A tryptophan in a loop is the most distinctive residue of this site on the target, a UBC core domain-containing protein from Rotaria. The binder is a 76-residue minibinder. All structures and binding outcomes here are computed predictions, not measurements.

Target sequence: MIAPIRISMTRDTVQIRRLYREIQQLKKLSSSIFLLDYDPFSDDDESLTGSKAVPSLLIAGRILPTSEPFRQRSFRISITLTPEYPFEPPAVRFLTPIYHPNIMENGTICIKLLNGYWNYNPCVTFSDIIIAVEKQISTPDLEFSIRPNVAMEYMEKREEYNRQALQYVLQWGLPRV

Starting binder: SDARRVYDKYKAKYRAATTMKQLVTINREYNKAMGKVVDQDPDLAKELVGEIRKLQHTVLVAIREHNLANGLDDDN

Structure prediction before any mutation:
Amino acid sequence: MIAPIRISMTRDTVQIRRLYREIQQLKKLSSSIFLLDYDPFSDDDESLTGSKAVPSLLIAGRILPTSEPFRQRSFRISITLTPEYPFEPPAVRFLTPIYHPNIMENGTICIKLLNGYWNYNPCVTFSDIIIAVEKQISTPDLEFSIRPNVAMEYMEKREEYNRQALQYVLQWGLPRV
Amino acid sequence: SDARRVYDKYKAKYRAATTMKQLVTINREYNKAMGKVVDQDPDLAKELVGEIRKLQHTVLVAIREHNLANGLDDDN
């Protein structure tokens, strides 16, 4: 396998082989809960001039939730990798606005699998992350929510939560196909 | 296998850790060492990662309890 210079410049052979394998596995997963839209192996070479920071890599696609009201649409997410991936966790961000107890307005999602030094390990794959994201959407973490007002609404005013969540789905959600 | 070798090495290192800074450094080194060998035997690597996680948690709790008892925080 020959990797683009942008990838191989900052990563060793083990990292590159792992990254390629995970993207192939993610393509297989994409028929059920995720549609892969962009990966770093399919991109044209980009200029490396003008940047002093080690480049991050982007993987992007659309999550296909299985629970109401979110299952009516799809939601774009990004997975951003530092040069230390998989030795360090990737960052996951929702690009499509979504009303949910565990997803900030800026798209940041709190997933235990990726949280802190102690929960992440190098066996965690992109497929594991996508599955965890879909599960988080379906089953919110209400004990340690990053949006406590939304979590309280979910617990105590479920009909109001469902109305607001559906409103966001219809306003911002993407087609599932 | 190399995953077993990494596991044994870092199990000993985690047991010797007494500060949060040591634990953070060990964890970074461990993830890099294990990450390099995961693909040789992913099922074994996953099993060993699960086992060492129990030790990581035990050590973390012990350090935090010690720090609390001595008026220290995670920067120590």

At the start, the binder's second and third helices meet target Trp118 and its loop neighbours, while the second also reaches target Phe87 and Arg21. Every mutation is in the binder, made on the best design so far, called the current lead.

## Step 1: position 39

Binding-wise, the Asp39 to Gly variant is predicted to be severely impaired. The aspartate, on helix 2, lies against target Arg21 and forms a salt bridge with it. Glycine can do neither and tends to loosen helices, which may explain why no reliable binding pose emerges.

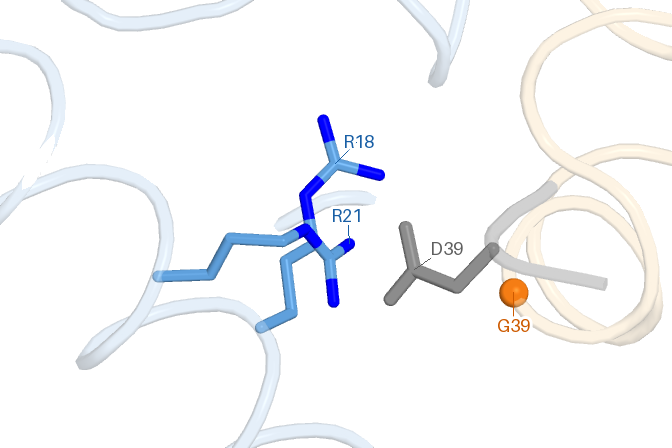
Asp39 to Gly beside target Arg18 and Arg21, with the old side chain gray, the new orange and target residues blue. In every panel, a dashed line is a polar contact in that particular model; the description keeps to bonds found in a majority of the models.

## Step 2: positions 28, 35 and 38

What Arg28 to Tyr, Gly35 to Asp and Val38 to Thr do is sharply reduce predicted binding. Before mutation, binder Arg28 hydrogen-bonds to target Tyr117, Gly35 grazes target Val14, Phe87 and Pro122, and Val38 rests on target Pro122 and Cys123. The variant cannot be placed confidently. Polar groups may suit that largely nonpolar patch poorly, but no mutation is isolated.

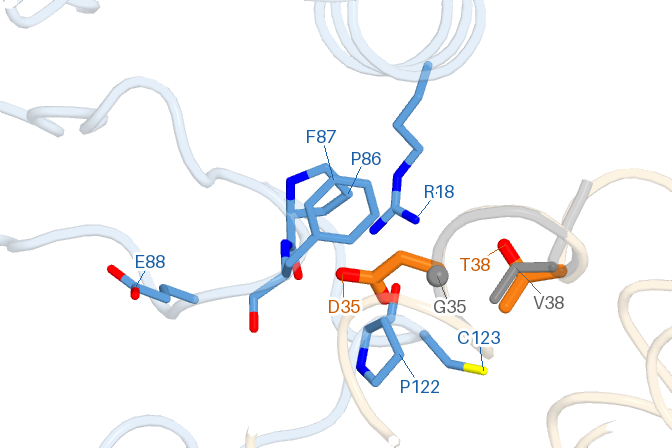
Val38 to Thr and Gly35 to Asp, overlaid on the earlier pose near target Phe87, Pro122 and Cys123.

## Step 3: positions 24, 46 and 49

Together, Val24 to Lys, Lys46 to Arg and Val49 to Thr are expected to raise affinity. Lys24 keeps valine's packing against target Tyr117 and Trp118 and adds a backbone hydrogen bond to Tyr117. On helix 3, Lys46 only brushes target Cys123, whereas arginine hydrogen-bonds to its backbone and pairs with target Asp128, a plausible source of the gain. Thr49 stays against target Asn121. This variant becomes the current lead.

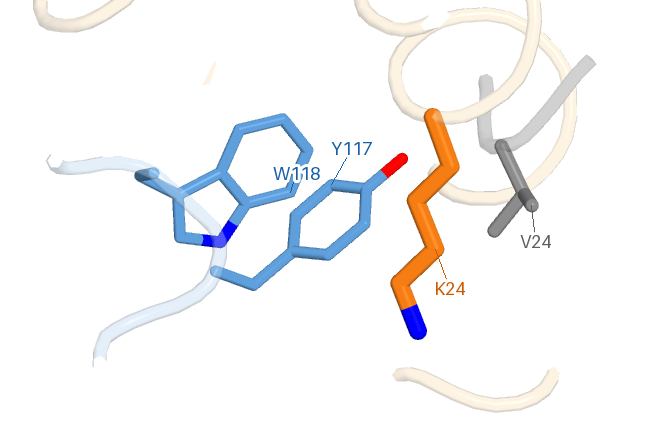
Val24 to Lys beside target Tyr117 and Trp118.

## Step 4: position 39

In the predictions, Asp39 to Glu appears to boost binding. Glutamate preserves the salt bridge to target Arg21 and the contact with target Arg18, and also reaches target Val14. That extra reach may outweigh packing lost elsewhere on target Phe87 and Pro122. Glu39 is carried forward.

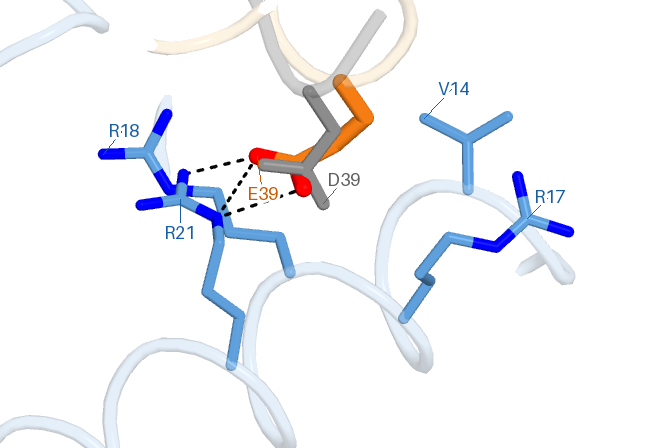
Asp39 to Glu among target Val14, Arg17, Arg18 and Arg21.

## Step 5: positions 23, 42 and 60

With Leu23 to Phe, Pro42 to Phe and Leu60 to Ile, modelled binding is essentially unchanged. Positions 23 and 60 still touch target Trp118, and Phe42 adds target Cys123 and Thr125 to proline's contact with target Arg21. Binder Lys24 loses some contacts, so gains and losses may cancel. The current lead stays.

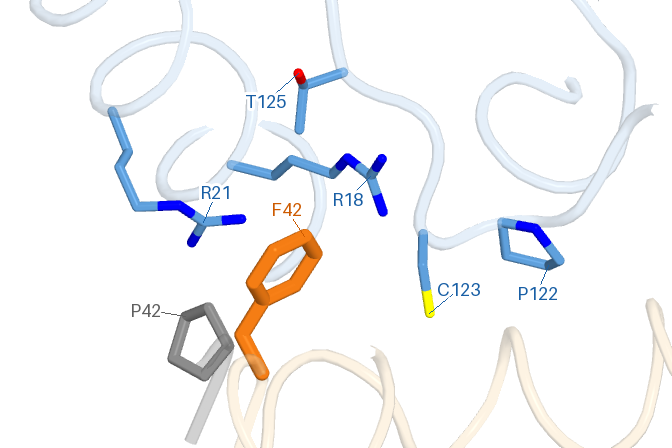
Pro42 to Phe near target Arg21, Cys123 and Thr125.

## Step 6: positions 32, 39 and 45

The computed effect of Lys32 to Ile, Glu39 to Lys and Ala45 to Gln is much weaker binding, with no dependable pose. Binder Lys32 and Ala45 are marginal contacts in the current lead, while Glu39 pairs with target Arg21. Placing a positive charge beside that arginine is the likeliest cause, though it is not tested alone.

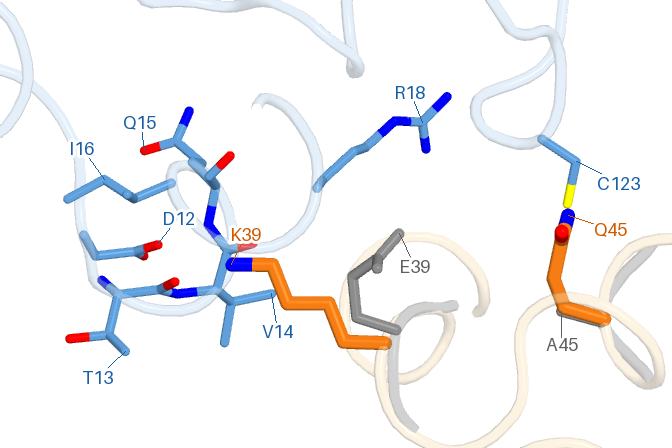
Glu39 to Lys and Ala45 to Gln, overlaid on the earlier pose near target Val14, Arg18 and Cys123.

## Step 7: position 23

Leu23 to Ile is expected to leave affinity about intact. Both side chains lie against target Trp118, as phenylalanine does in step 5, suggesting that this position accepts several hydrophobic shapes. The current lead keeps leucine.

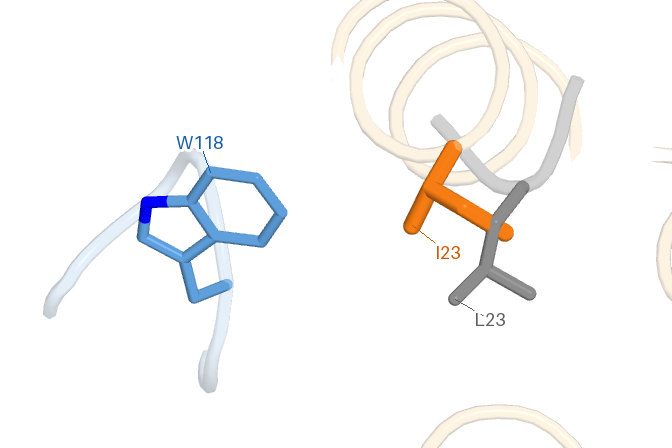
Leu23 to Ile beside target Trp118.

## Step 8: positions 27, 38 and 39

As modelled, Asn27 to Arg, Val38 to Ala and Glu39 to Gly appear to compromise binding badly, leaving the pose uncertain. Beforehand, Asn27 sits against target Trp118 and Val38 makes only glancing contacts. Losing the bridge to target Arg21 could suffice, since glycine at 39 is damaging alone in step 1.

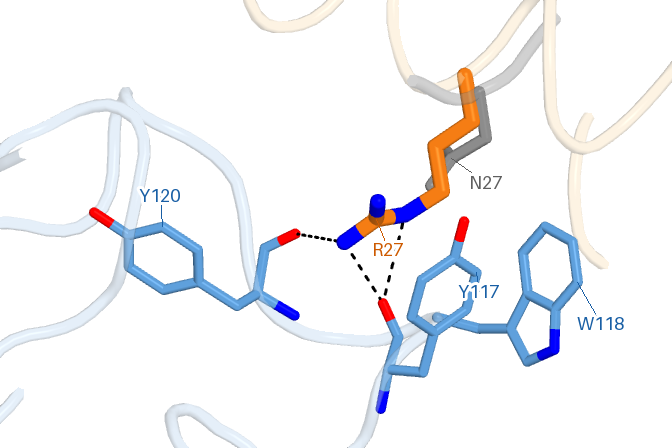
Asn27 to Arg near target Tyr117, Trp118 and Tyr120.

## Step 9: positions 31, 46 and 53

The variant with Asn31 to Asp, Arg46 to Tyr and Arg53 to Tyr is heavily impaired in predicted binding, and it docks differently. Position 31 leaves target Asn121 and Pro122 for target Thr13 through Gln15. Position 46 gives up target Asp128 for target Arg17 and Arg21. Position 53, only loosely engaged in the current lead, now meets target Phe87 and Pro122, among others. These contacts apparently cannot replace the original arrangement.

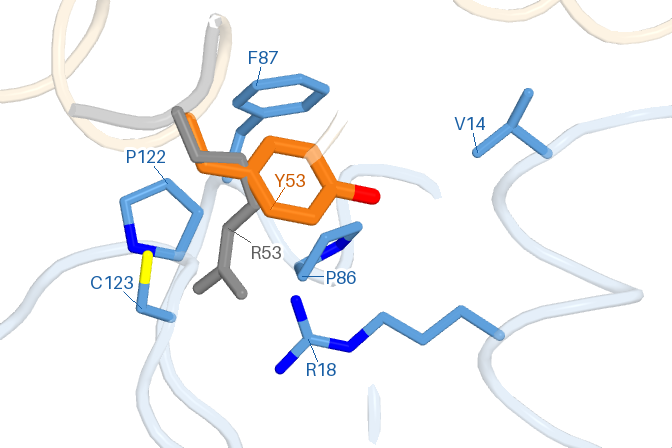
Arg53 to Tyr near target Arg18, Phe87 and Pro122, with the old binder overlaid on the new pose.

## Step 10: positions 27, 46 and 60

What Asn27 to Leu, Arg46 to Asp and Leu60 to Ile do is greatly reduce expected binding. Leu27 and Ile60 maintain contact with target Trp118. Asp46 touches target Cys123 but cannot pair with the like-charged target Asp128. That charge reversal is the main suspect, although Leu27 may contribute.

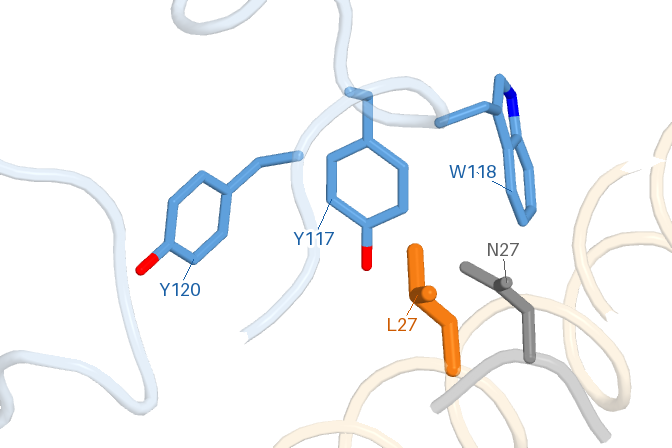
Asn27 to Leu beside target Tyr117, Trp118 and Tyr120.

## Step 11: positions 32, 39 and 53

Lys32 to Arg, Glu39 to Asp and Arg53 to Gln are together expected to raise affinity. Where Lys32 skims target Phe87, arginine packs against the ring and forms a salt bridge with target Glu84. Asp39 retains the bridge to target Arg21. Gln53, whose amide can both donate and accept hydrogen bonds, replaces faint contacts with bonds to target Asn121 and the backbone of target Trp118 and Asn119. All three mutations enter the current lead, their separate shares unknown.

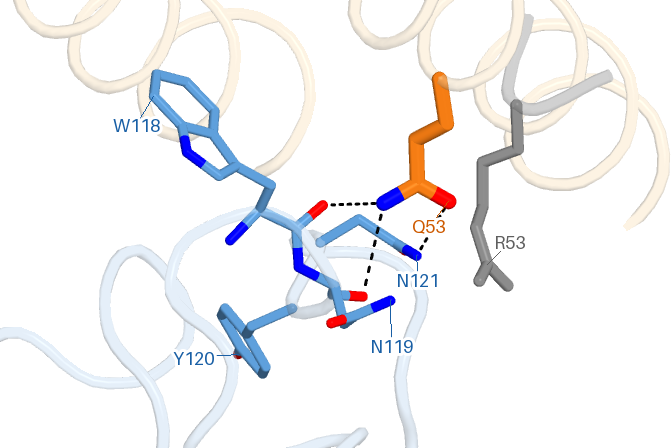
Arg53 to Gln beside target Trp118, Asn119, Tyr120 and Asn121.

## Step 12: position 32

By the predictions, Arg32 to Ala appears to compromise binding. Alanine loses the salt bridge to target Glu84 and scarcely reaches target Phe87. This single mutation supports a role for arginine, probably through both charge and length, and Arg32 stays.

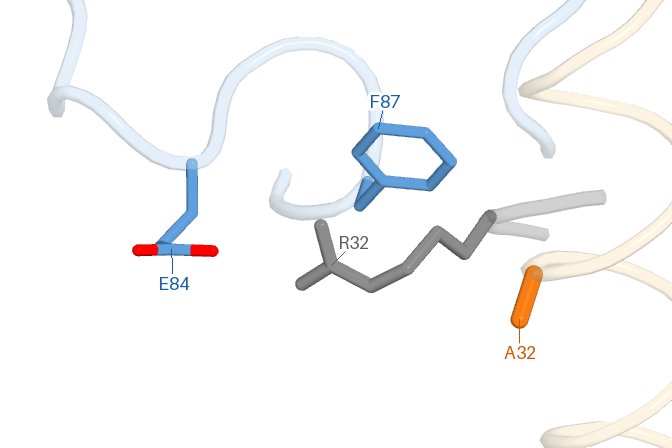
Arg32 to Ala near target Glu84 and Phe87.

## Step 13: positions 32, 36 and 49

Binding-wise, the combination of Arg32 to Lys, Lys36 to Arg and Thr49 to Gly is predicted to be impaired. Lys32 keeps target Phe87 but loses target Glu84. Gly49 gives up packing on target Asn121 and Cys123, and nearby binder Gln53 loses part of its hydrogen bonding. Arg36 stays on Phe87 and gains a salt bridge to target Asp12, apparently too little to compensate.

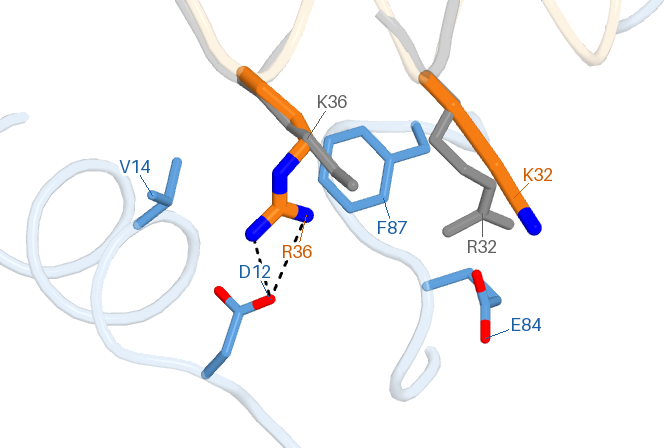
Lys36 to Arg and Arg32 to Lys near target Asp12, Val14, Glu84 and Phe87.

## Step 14: positions 20, 24 and 32

Met20 to Phe, Lys24 to Asp and Arg32 to Glu cut computed binding steeply. Positions 20 and 24 both lose contact with target Trp118. Glu32 barely reaches target Phe87 and replaces the bridge to target Glu84 with probable repulsion. Either patch could account for the decline.

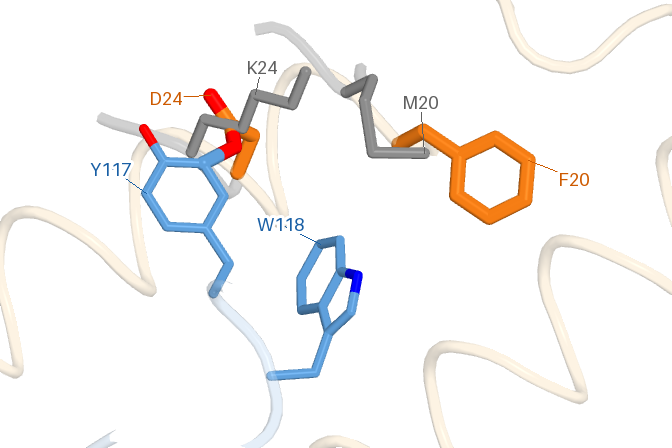
Lys24 to Asp and Met20 to Phe beside target Tyr117 and Trp118.

## Step 15: positions 20, 27 and 31

Met20 to Lys, Asn27 to Asp and Asn31 to Gly are expected to lower affinity drastically, and no trustworthy pose results. In the current lead, Met20 and Asn27 rest on target Trp118, and Asn31 on target Pro122. New charges beside the indole and lost packing on the proline are plausible causes that this step cannot separate.

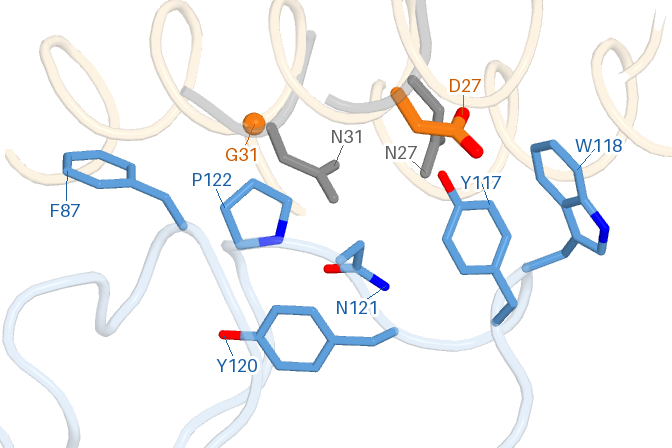
Asn31 to Gly and Asn27 to Asp, overlaid on the earlier pose near target Trp118, Asn121 and Pro122.

## The resulting design

The best design is that of step 11, predicted to bind far better than the start. It carries Val24 to Lys, Lys32 to Arg, Lys46 to Arg, Val49 to Thr and Arg53 to Gln, with position 39 back at aspartate.

Final binder: SDARRVYDKYKAKYRAATTMKQLKTINREYNRAMGKVVDQDPDLARELTGEIQKLQHTVLVAIREHNLANGLDDDN

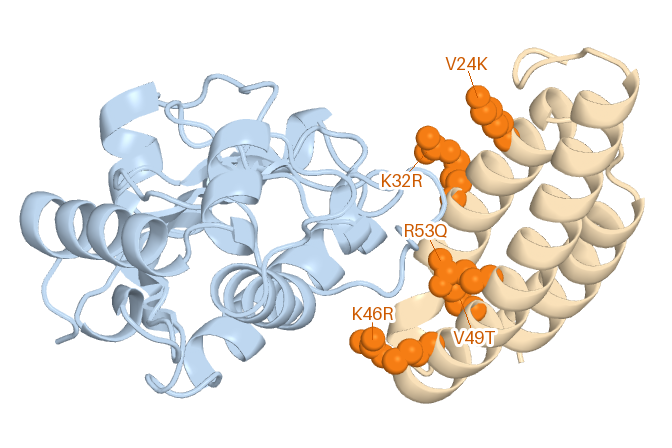
The whole final complex, with the target pale blue, the binder pale orange and side chains that differ from the start as orange spheres.

## What the target wants

The predictions favor surrounding target Trp118 with binder Met20, Leu23, Lys24, Asn27, Gln56 and Leu60, with some freedom of hydrophobic shape at 23 and 60. Along the same target loop, they favor Asn31 and Met34 against Pro122, Val38 and Thr49 against Cys123, and a hydrogen-bonding glutamine at 53, though the support comes from modelled contacts and grouped mutations.

They also favor complementary charges: an acid at binder 39 for target Arg21 (glutamate does better in the only direct comparison), arginine at 32 for target Glu84 and Phe87, and arginine at 46 for target Asp128. Designs are predicted to fare worse when they remove or reverse those charges, or include acids beside Trp118 or glycine in place of a contacting side chain.